The binding site on this DUF302 domain-containing protein from Vibrio posed a problem of mixed chemistry. Greasy side chains on its strands and helices lay among charged and polar groups, and a binder had to cover the former without stranding the latter away from water. All structures and binding outcomes here were computed, and none was measured in an assay.

The target sequence: MKKLSLIALFVLPILGCETTVDQNAHQSQLNAVDESVLIADRNAEDKGLDKVLTIDHSRLAEKANEYLAPSRVDFYTDDKLNTQLLKDSLQVGLDLPFRVLNYVENGEQKVIYTDAQFIQKRHGIMDNEALEQYAEKTALLTNGLDNIAPVQSEGLTKNYGMKH

The starting minibinder, 78 residues long: GKSFFEELKEELEENEPKLSQQEKFLLASEYIALAFVEMREELSKSGGENIEEKLKEAMEKLLDEYEEFFIKHILKKS

Computed backbone of the complex, before any changes:
Amino acid sequence: MKKLSLIALFVLPILGCETTVDQNAHQSQLNAVDESVLIADRNAEDKGLDKVLTIDHSRLAEKANEYLAPSRVDFYTDDKLNTQLLKDSLQVGLDLPFRVLNYVENGEQKVIYTDAQFIQKRHGIMDNEALEQYAEKTALLTNGLDNIAPVQSEGLTKNYGMKH
Amino acid sequence: GKSFFEELKEELEENEPKLSQQEKFLLASEYIALAFVEMREELSKSGGENIEEKLKEAMEKLLDEYEEFFIKHILKKS
């Protein structure tokens, strides 16, 4: 009788660990991220920004049979503002799209984005009027998004002016 | 010179302990955006017909190349 009890206890913990994949939570989180992106897409359309590109890293991982919590970055541009940012007194060849990254971390949906301070530090932008317009457009683009913060990482700002 | 993906790989390796996962994705996305800008500019200079379709085809090709790079060098840390 003792060996049957030990077998049952051993089997239950092992089976539980192997079935911990939470596909319903993952799909629900993917849907929540997609809905957040739709808010930004609508804001962009309303404010004359063009949607340029989506890179959905979690779905790329899924194609490779790897799990990654939802994460996608979406790019928007304003051609007139980009021209102002590319004046020869600033940085040669800059074309700086607005970037919004929607993701899930530890079960919580979050948003990070590039703001005027980020592009100023990363690309050495010196035109304060253009930076102010960039800040205004990012506020319009991100209106209605929850748990949002600008990127502040020093590691992302160290490559000033060298990318183009 | 170096390709965009070689430059991206070097920057990721140089900053590895300083960047979160999402910051690495954002950095990679910057390199993709720069490549798109260069493709759009080159197609506009050449003129010709169907620039929108040619840009779409070029962007699809770039994203296929990025997919392979992402899996090998960002996702799997190889």

The binder met the target mainly through its second and third helices. Each round was compared with the parent sequence, the best design up to that point.

The first round, N15K+F25T+L27Q+I32M, ranked far lower. Binder Phe25 had rested against target His57, Leu68 and Ser71, whereas the smaller threonine reached only His57. Gln27 exchanged target Leu156 for Asn159, Met32 kept target Ile55, and Lys15 found no lasting partner. Losing the ring may have mattered, but the pose also shifted, and no single substitution could be blamed.

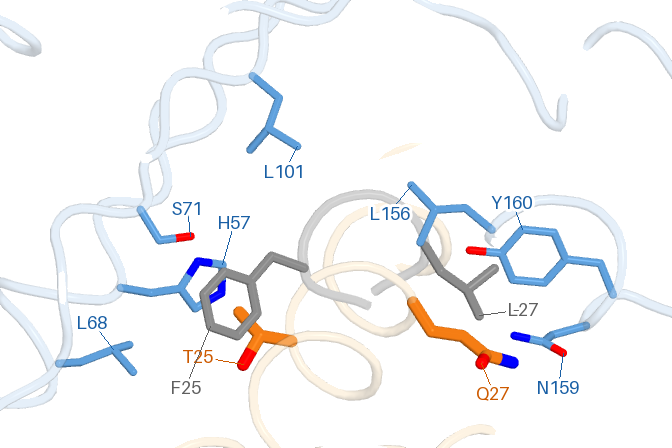
F25T+L27Q near target His57, Leu68, Ser71, Leu156 and Asn159, with old side chains gray, new ones orange and target residues blue. The close-ups each come from a single predicted structure, whose polar contacts are dashed; the text follows the consensus of the predictions, so the two can differ.

With E14D+S29G+F36L+F70I, predicted affinity was much lower. The model could not place this binder reliably, so its contacts could not be read. In the parent sequence, Ser29 had touched target Val73 and Phe75, and Phe70 had covered target His57 and Leu60, making those the likelier sources of trouble.

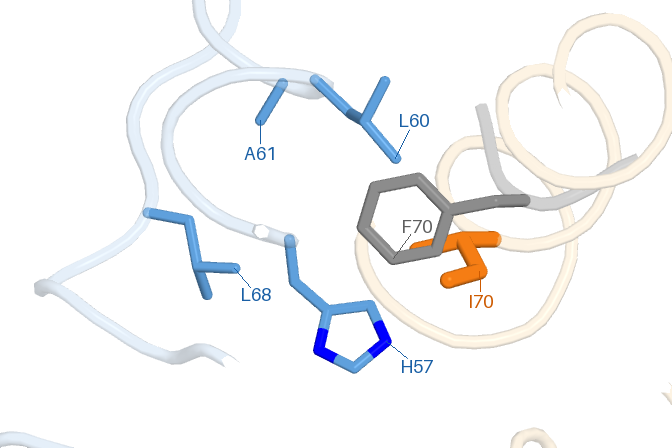
F70I with target His57, Leu60, Ala61 and Leu68.

E11G+E14I+L19N+A33K was predicted to be very harmful. The binder adopted a different pose, without the salt bridge from Glu11 to target Arg122 or the contacts of Leu19 with target Gly155 and Leu156. Ala33 had fitted against target Phe75, while its lysine replacement lay by target Leu94 and Tyr160, close to Arg122. Bulk and charge repulsion there may both have contributed.

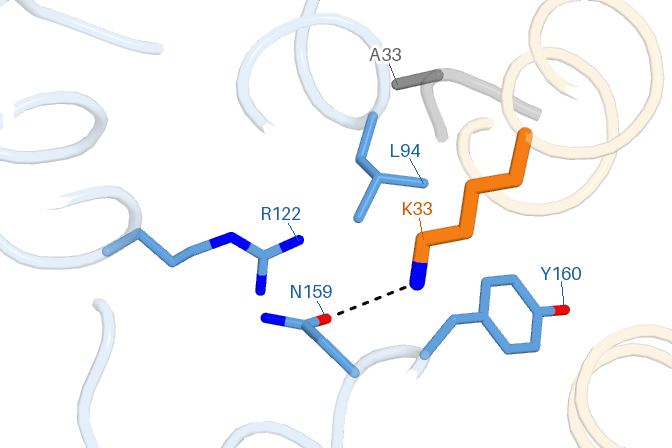
A33K with target Leu94, Arg122 and Tyr160, the old binder overlaid on the new pose.

S29G on its own ranked lower. Serine in the binder's second helix had nestled against target Val73 and Phe75, but glycine only grazed Phe75. Removing the side chain probably left a gap, and glycine also tends to destabilize helices.

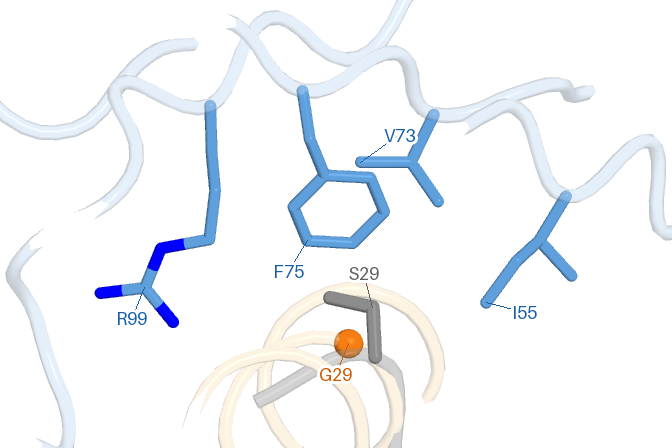
S29G with target Ile55, Val73, Phe75 and Arg99.

E23A was predicted to be harmless, ranking about level with the parent sequence. Binder Glu23 had hydrogen-bonded to target Ser153 and touched Leu156, and alanine did neither. That bond was apparently dispensable, perhaps because water could replace it. Like later ties, this variant was not carried forward.

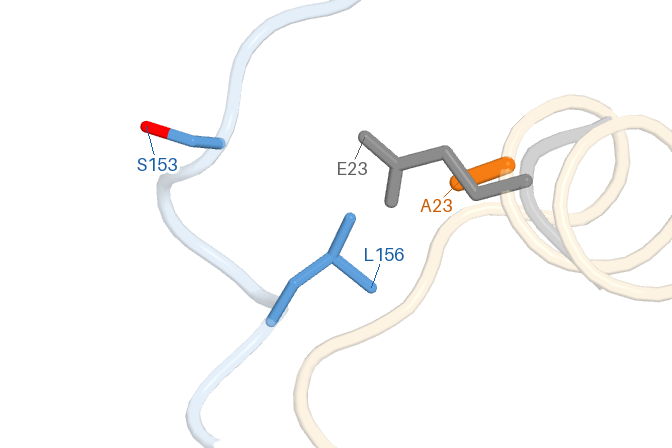
E23A with target Ser153 and Leu156.

Predicted affinity fell sharply with E30Q+Y31M+L34M+L75V. Binder Glu30 had formed salt bridges with target Arg99 and Arg122, whereas neutral glutamine offered a hydrogen bond to Arg122 and a contact with Leu94. Met34 also reached Leu94, Val75 kept target Ala61 and Glu66, and the pose shifted. Leaving the arginines without their countercharge was a plausible, though unisolated, cause.

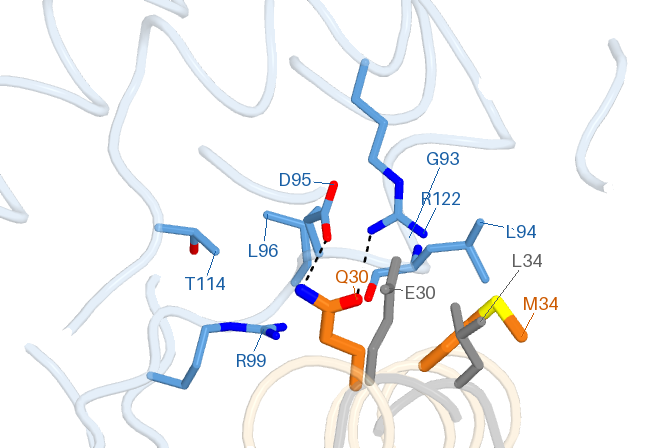
E30Q+L34M with target Leu94, Asp95, Arg99 and Arg122.

K18G+E23Y+F36Q+F70L also ranked far lower. Gly18 removed a positive charge near target Lys158, and Tyr23 traded the Ser153 hydrogen bond for target Phe118 and Val151. Gln36 brushed target Val52 and Leu53, while Leu70 held target His57 but swapped Leu60 for Ala61. Several of these changes looked reasonable, and the contacts did not explain so large a drop.

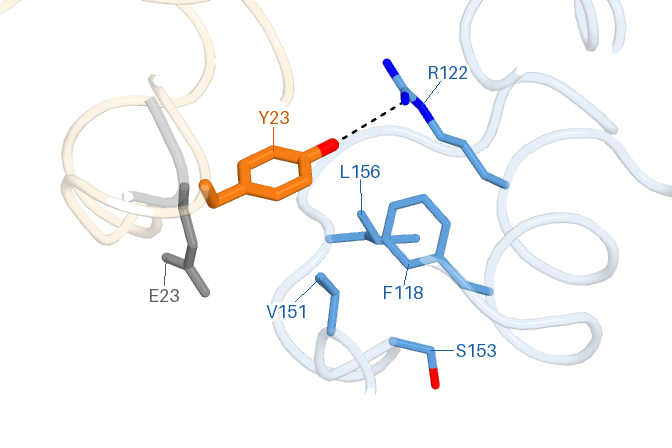
E23Y with target Phe118, Val151, Ser153 and Leu156.

F36R raised predicted affinity and became the parent sequence. Phenylalanine at this position in the second helix had no persistent partner, but arginine leaned against target Val52. Its long hydrocarbon stem can cover a nonpolar surface while the charged tip stays in water. Elsewhere, binder Leu27 and Tyr31 gained target Tyr160 and Leu34 gained target Leu94, so a small resettling of the helix may have helped, despite the loss of the Glu11 salt bridge.

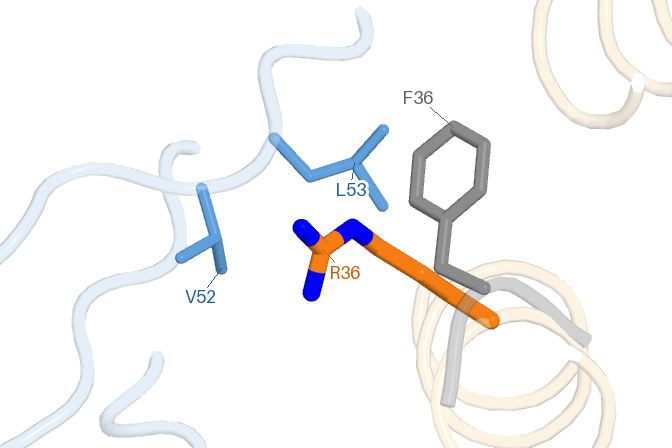
F36R with target Val52 and Leu53.

Q22I left predicted affinity about unchanged. Binder Gln22 had hydrogen-bonded to target Ser71 and lain against Tyr103. Isoleucine gave up the bond, kept Tyr103 and added Leu101, suggesting an even trade of polar for nonpolar contact.

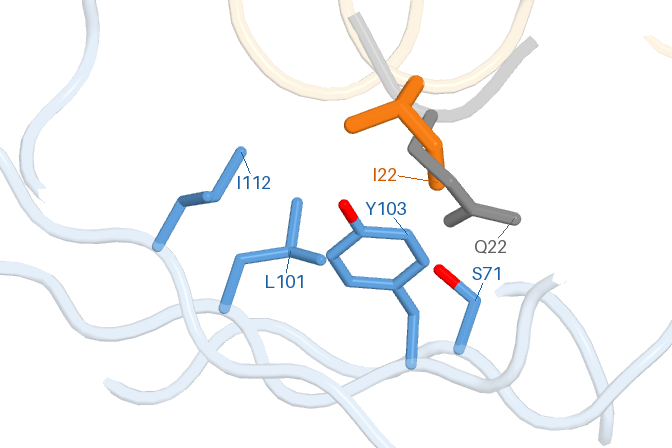
Q22I with target Ser71, Leu101, Tyr103 and Ile112.

Q22L+S29W+I32M+L34W was predicted to be strongly harmful. Leu22 lost the bond to target Ser71, and Met32 stayed on target Ile55. Trp29 spread across target Ile55, His57, Val73 and Leu101, and Trp34 extended from target Leu94 to Gly93 and Met162. Wider contact was no guarantee of a better fit, and tryptophan may have crowded the space that serine had occupied.

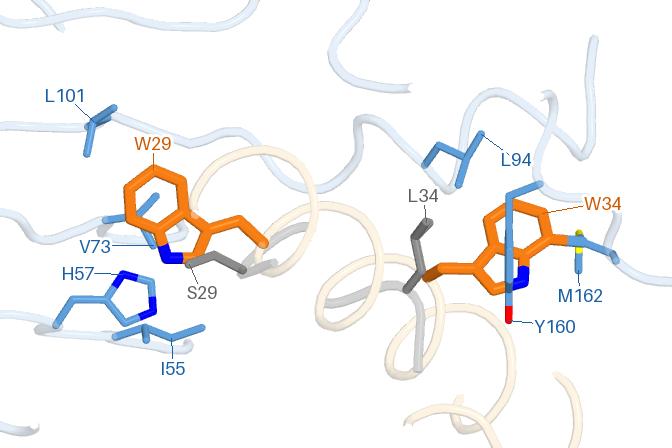
S29W+L34W with target Ile55, His57, Val73, Leu94, Leu101 and Met162.

S29N ranked about level with the parent sequence. Asparagine retained target Val73, though not Phe75. Taken with the glycine result, this suggested that binder position 29 benefited from a modest side chain, which need not be serine.

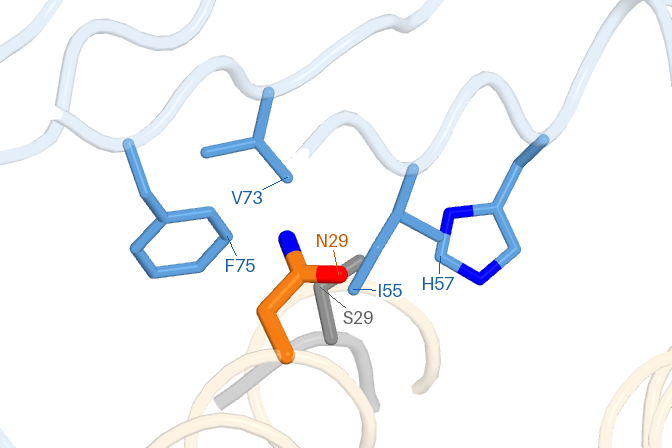
S29N with target Ile55, His57, Val73 and Phe75.

For A33S+L34F+V37S+R40F, predicted affinity was higher, and all four substitutions joined Arg36 in the parent sequence. Ser33 left target Phe75, which alanine had touched, for Leu94 and a hydrogen bond to Arg99. Where leucine had met only target Leu94, Phe34 also reached Leu90, Gln91 and Gly93, with a backbone-to-backbone hydrogen bond to Gly93. Valine at position 37 had merely skimmed target Pro97, but serine touched Leu86 and bonded to the Gly93 backbone. Phe40 replaced an unengaged arginine and covered target Thr83 and Leu86. Small polar groups and aromatic rings appeared to complement this helical patch together, although their separate shares remained unknown.

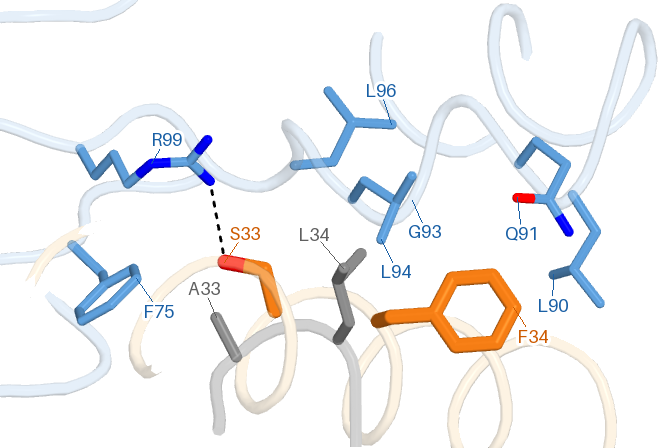
L34F+A33S with target Phe75, Leu90, Gln91, Gly93, Leu94 and Arg99.

Q22N+F40L+M59E+K76R ranked lower. Asn22 preserved the contacts with target Ser71 and Tyr103, and Arg76 gained a salt bridge to target Glu66 and a hydrogen bond to the Ala64 backbone. However, Leu40 lost the ring's hold on target Thr83 and Leu86, and Glu59 put a charge where methionine had met target Leu53. Either could have outweighed the new polar contacts.

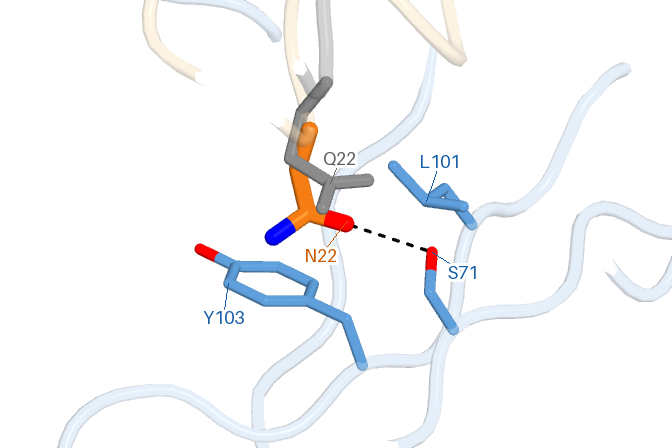
Q22N with target Ser71, Leu101 and Tyr103.

D64K made no appreciable difference to predicted affinity. Neither aspartate nor lysine at this position in the binder's third helix engaged the target, which probably explained why reversing the charge was tolerated.

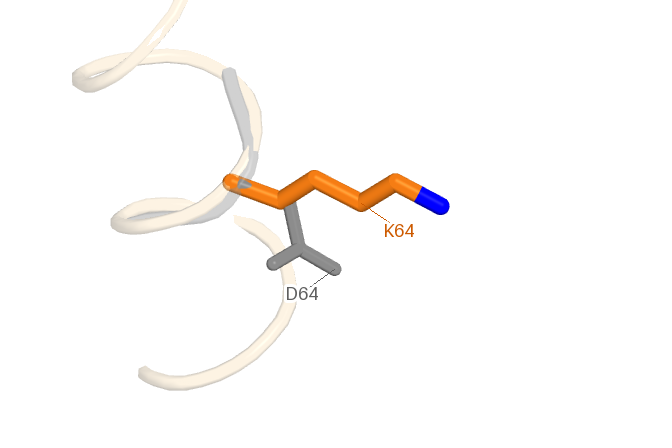
D64K, with no target residue near enough to be drawn.

L63M was predicted to be harmless, with no clear gain. Methionine kept leucine's contact with target Ile55 and added Leu53, but binder Met59 lost Leu53. One nonpolar side chain seemed simply to take over from another.

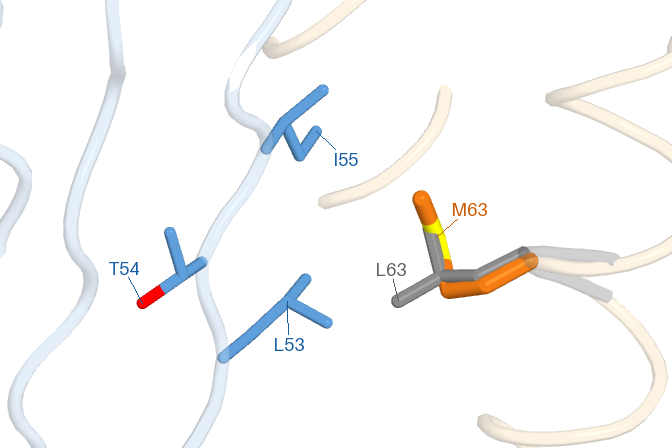
L63M with target Leu53, Thr54 and Ile55.

E10Y+Q22P+E41L+F70T brought a much lower predicted affinity. Tyr10 had no stable partner, and Leu41 touched target Leu86 as glutamate had. Pro22 kept target Tyr103 but lost the Ser71 bond, and proline can distort a helix. Thr70 only glanced off target His57, where phenylalanine had covered both His57 and Leu60. Every variant lacking Phe70 had ranked far lower, although each carried other substitutions too.

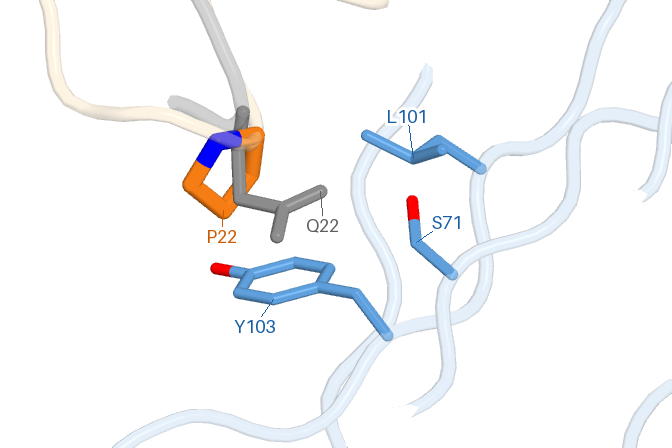
Q22P with target Ser71, Leu101 and Tyr103.

F25Q was predicted to be harmful. Glutamine retained target His57 and hydrogen-bonded to Ser71, but lost Leu68, while binder Gln22 gave up its own bond to Ser71. A polar side chain apparently could not replace the ring's broad nonpolar surface, in keeping with the earlier threonine variant.

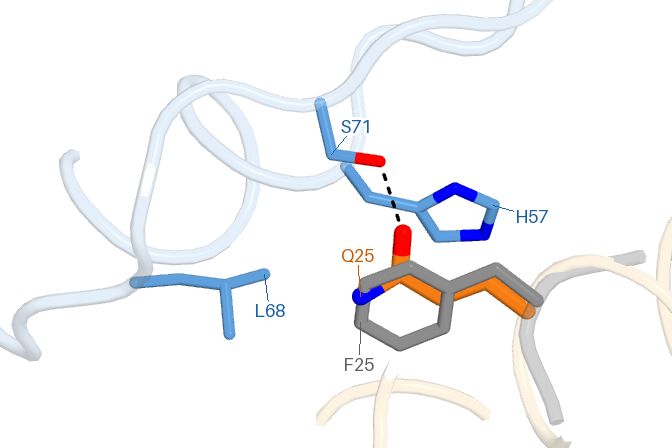
F25Q with target His57, Leu68 and Ser71.

The best design overall was A33S+L34F+F36R+V37S+R40F, which ranked higher than the starting binder and had a confidently modelled interface.

Its sequence: GKSFFEELKEELEENEPKLSQQEKFLLASEYISFARSEMFEELSKSGGENIEEKLKEAMEKLLDEYEEFFIKHILKKS

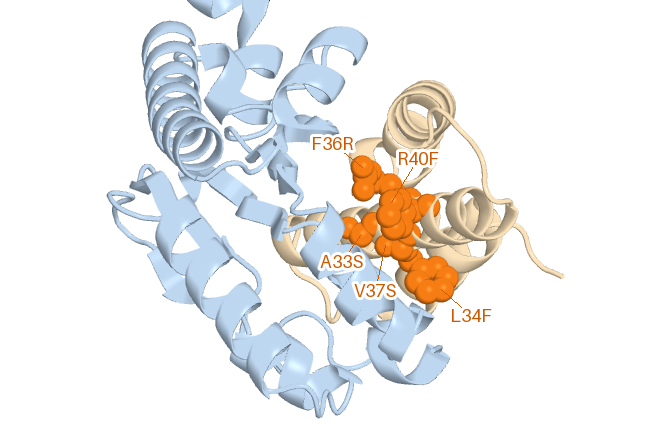
The whole final complex, with the target pale blue, the binder pale orange and side chains that differ from the start as orange spheres.

For this target, the predictions favored a binder whose second helix carried most of the interface. Single substitutions supported an aromatic ring at binder position 25 against target His57 and Leu68, a modest side chain such as serine or asparagine at 29 beside target Val73, and arginine at 36 along target Val52. As a group, serines at 33 and 37 and phenylalanines at 34 and 40 suited target Arg99 and the stretch from Thr83 to Leu94. On less direct evidence, the predictions also favored keeping binder Glu30 opposite target Arg99 and Arg122, and binder Phe70 over target His57 and Leu60, with nonpolar third-helix residues covering target Leu53 and Ile55.

Binder positions 22, 23, 63 and 64 tolerated the single substitutions tried there. The clearest things to avoid were glycine at 29 and a polar replacement for Phe25. Tryptophan at 29, lysine at 33, proline at 22, a neutral residue at 30 and smaller side chains at 40 or 70 were also suspect, but were seen only in combinations.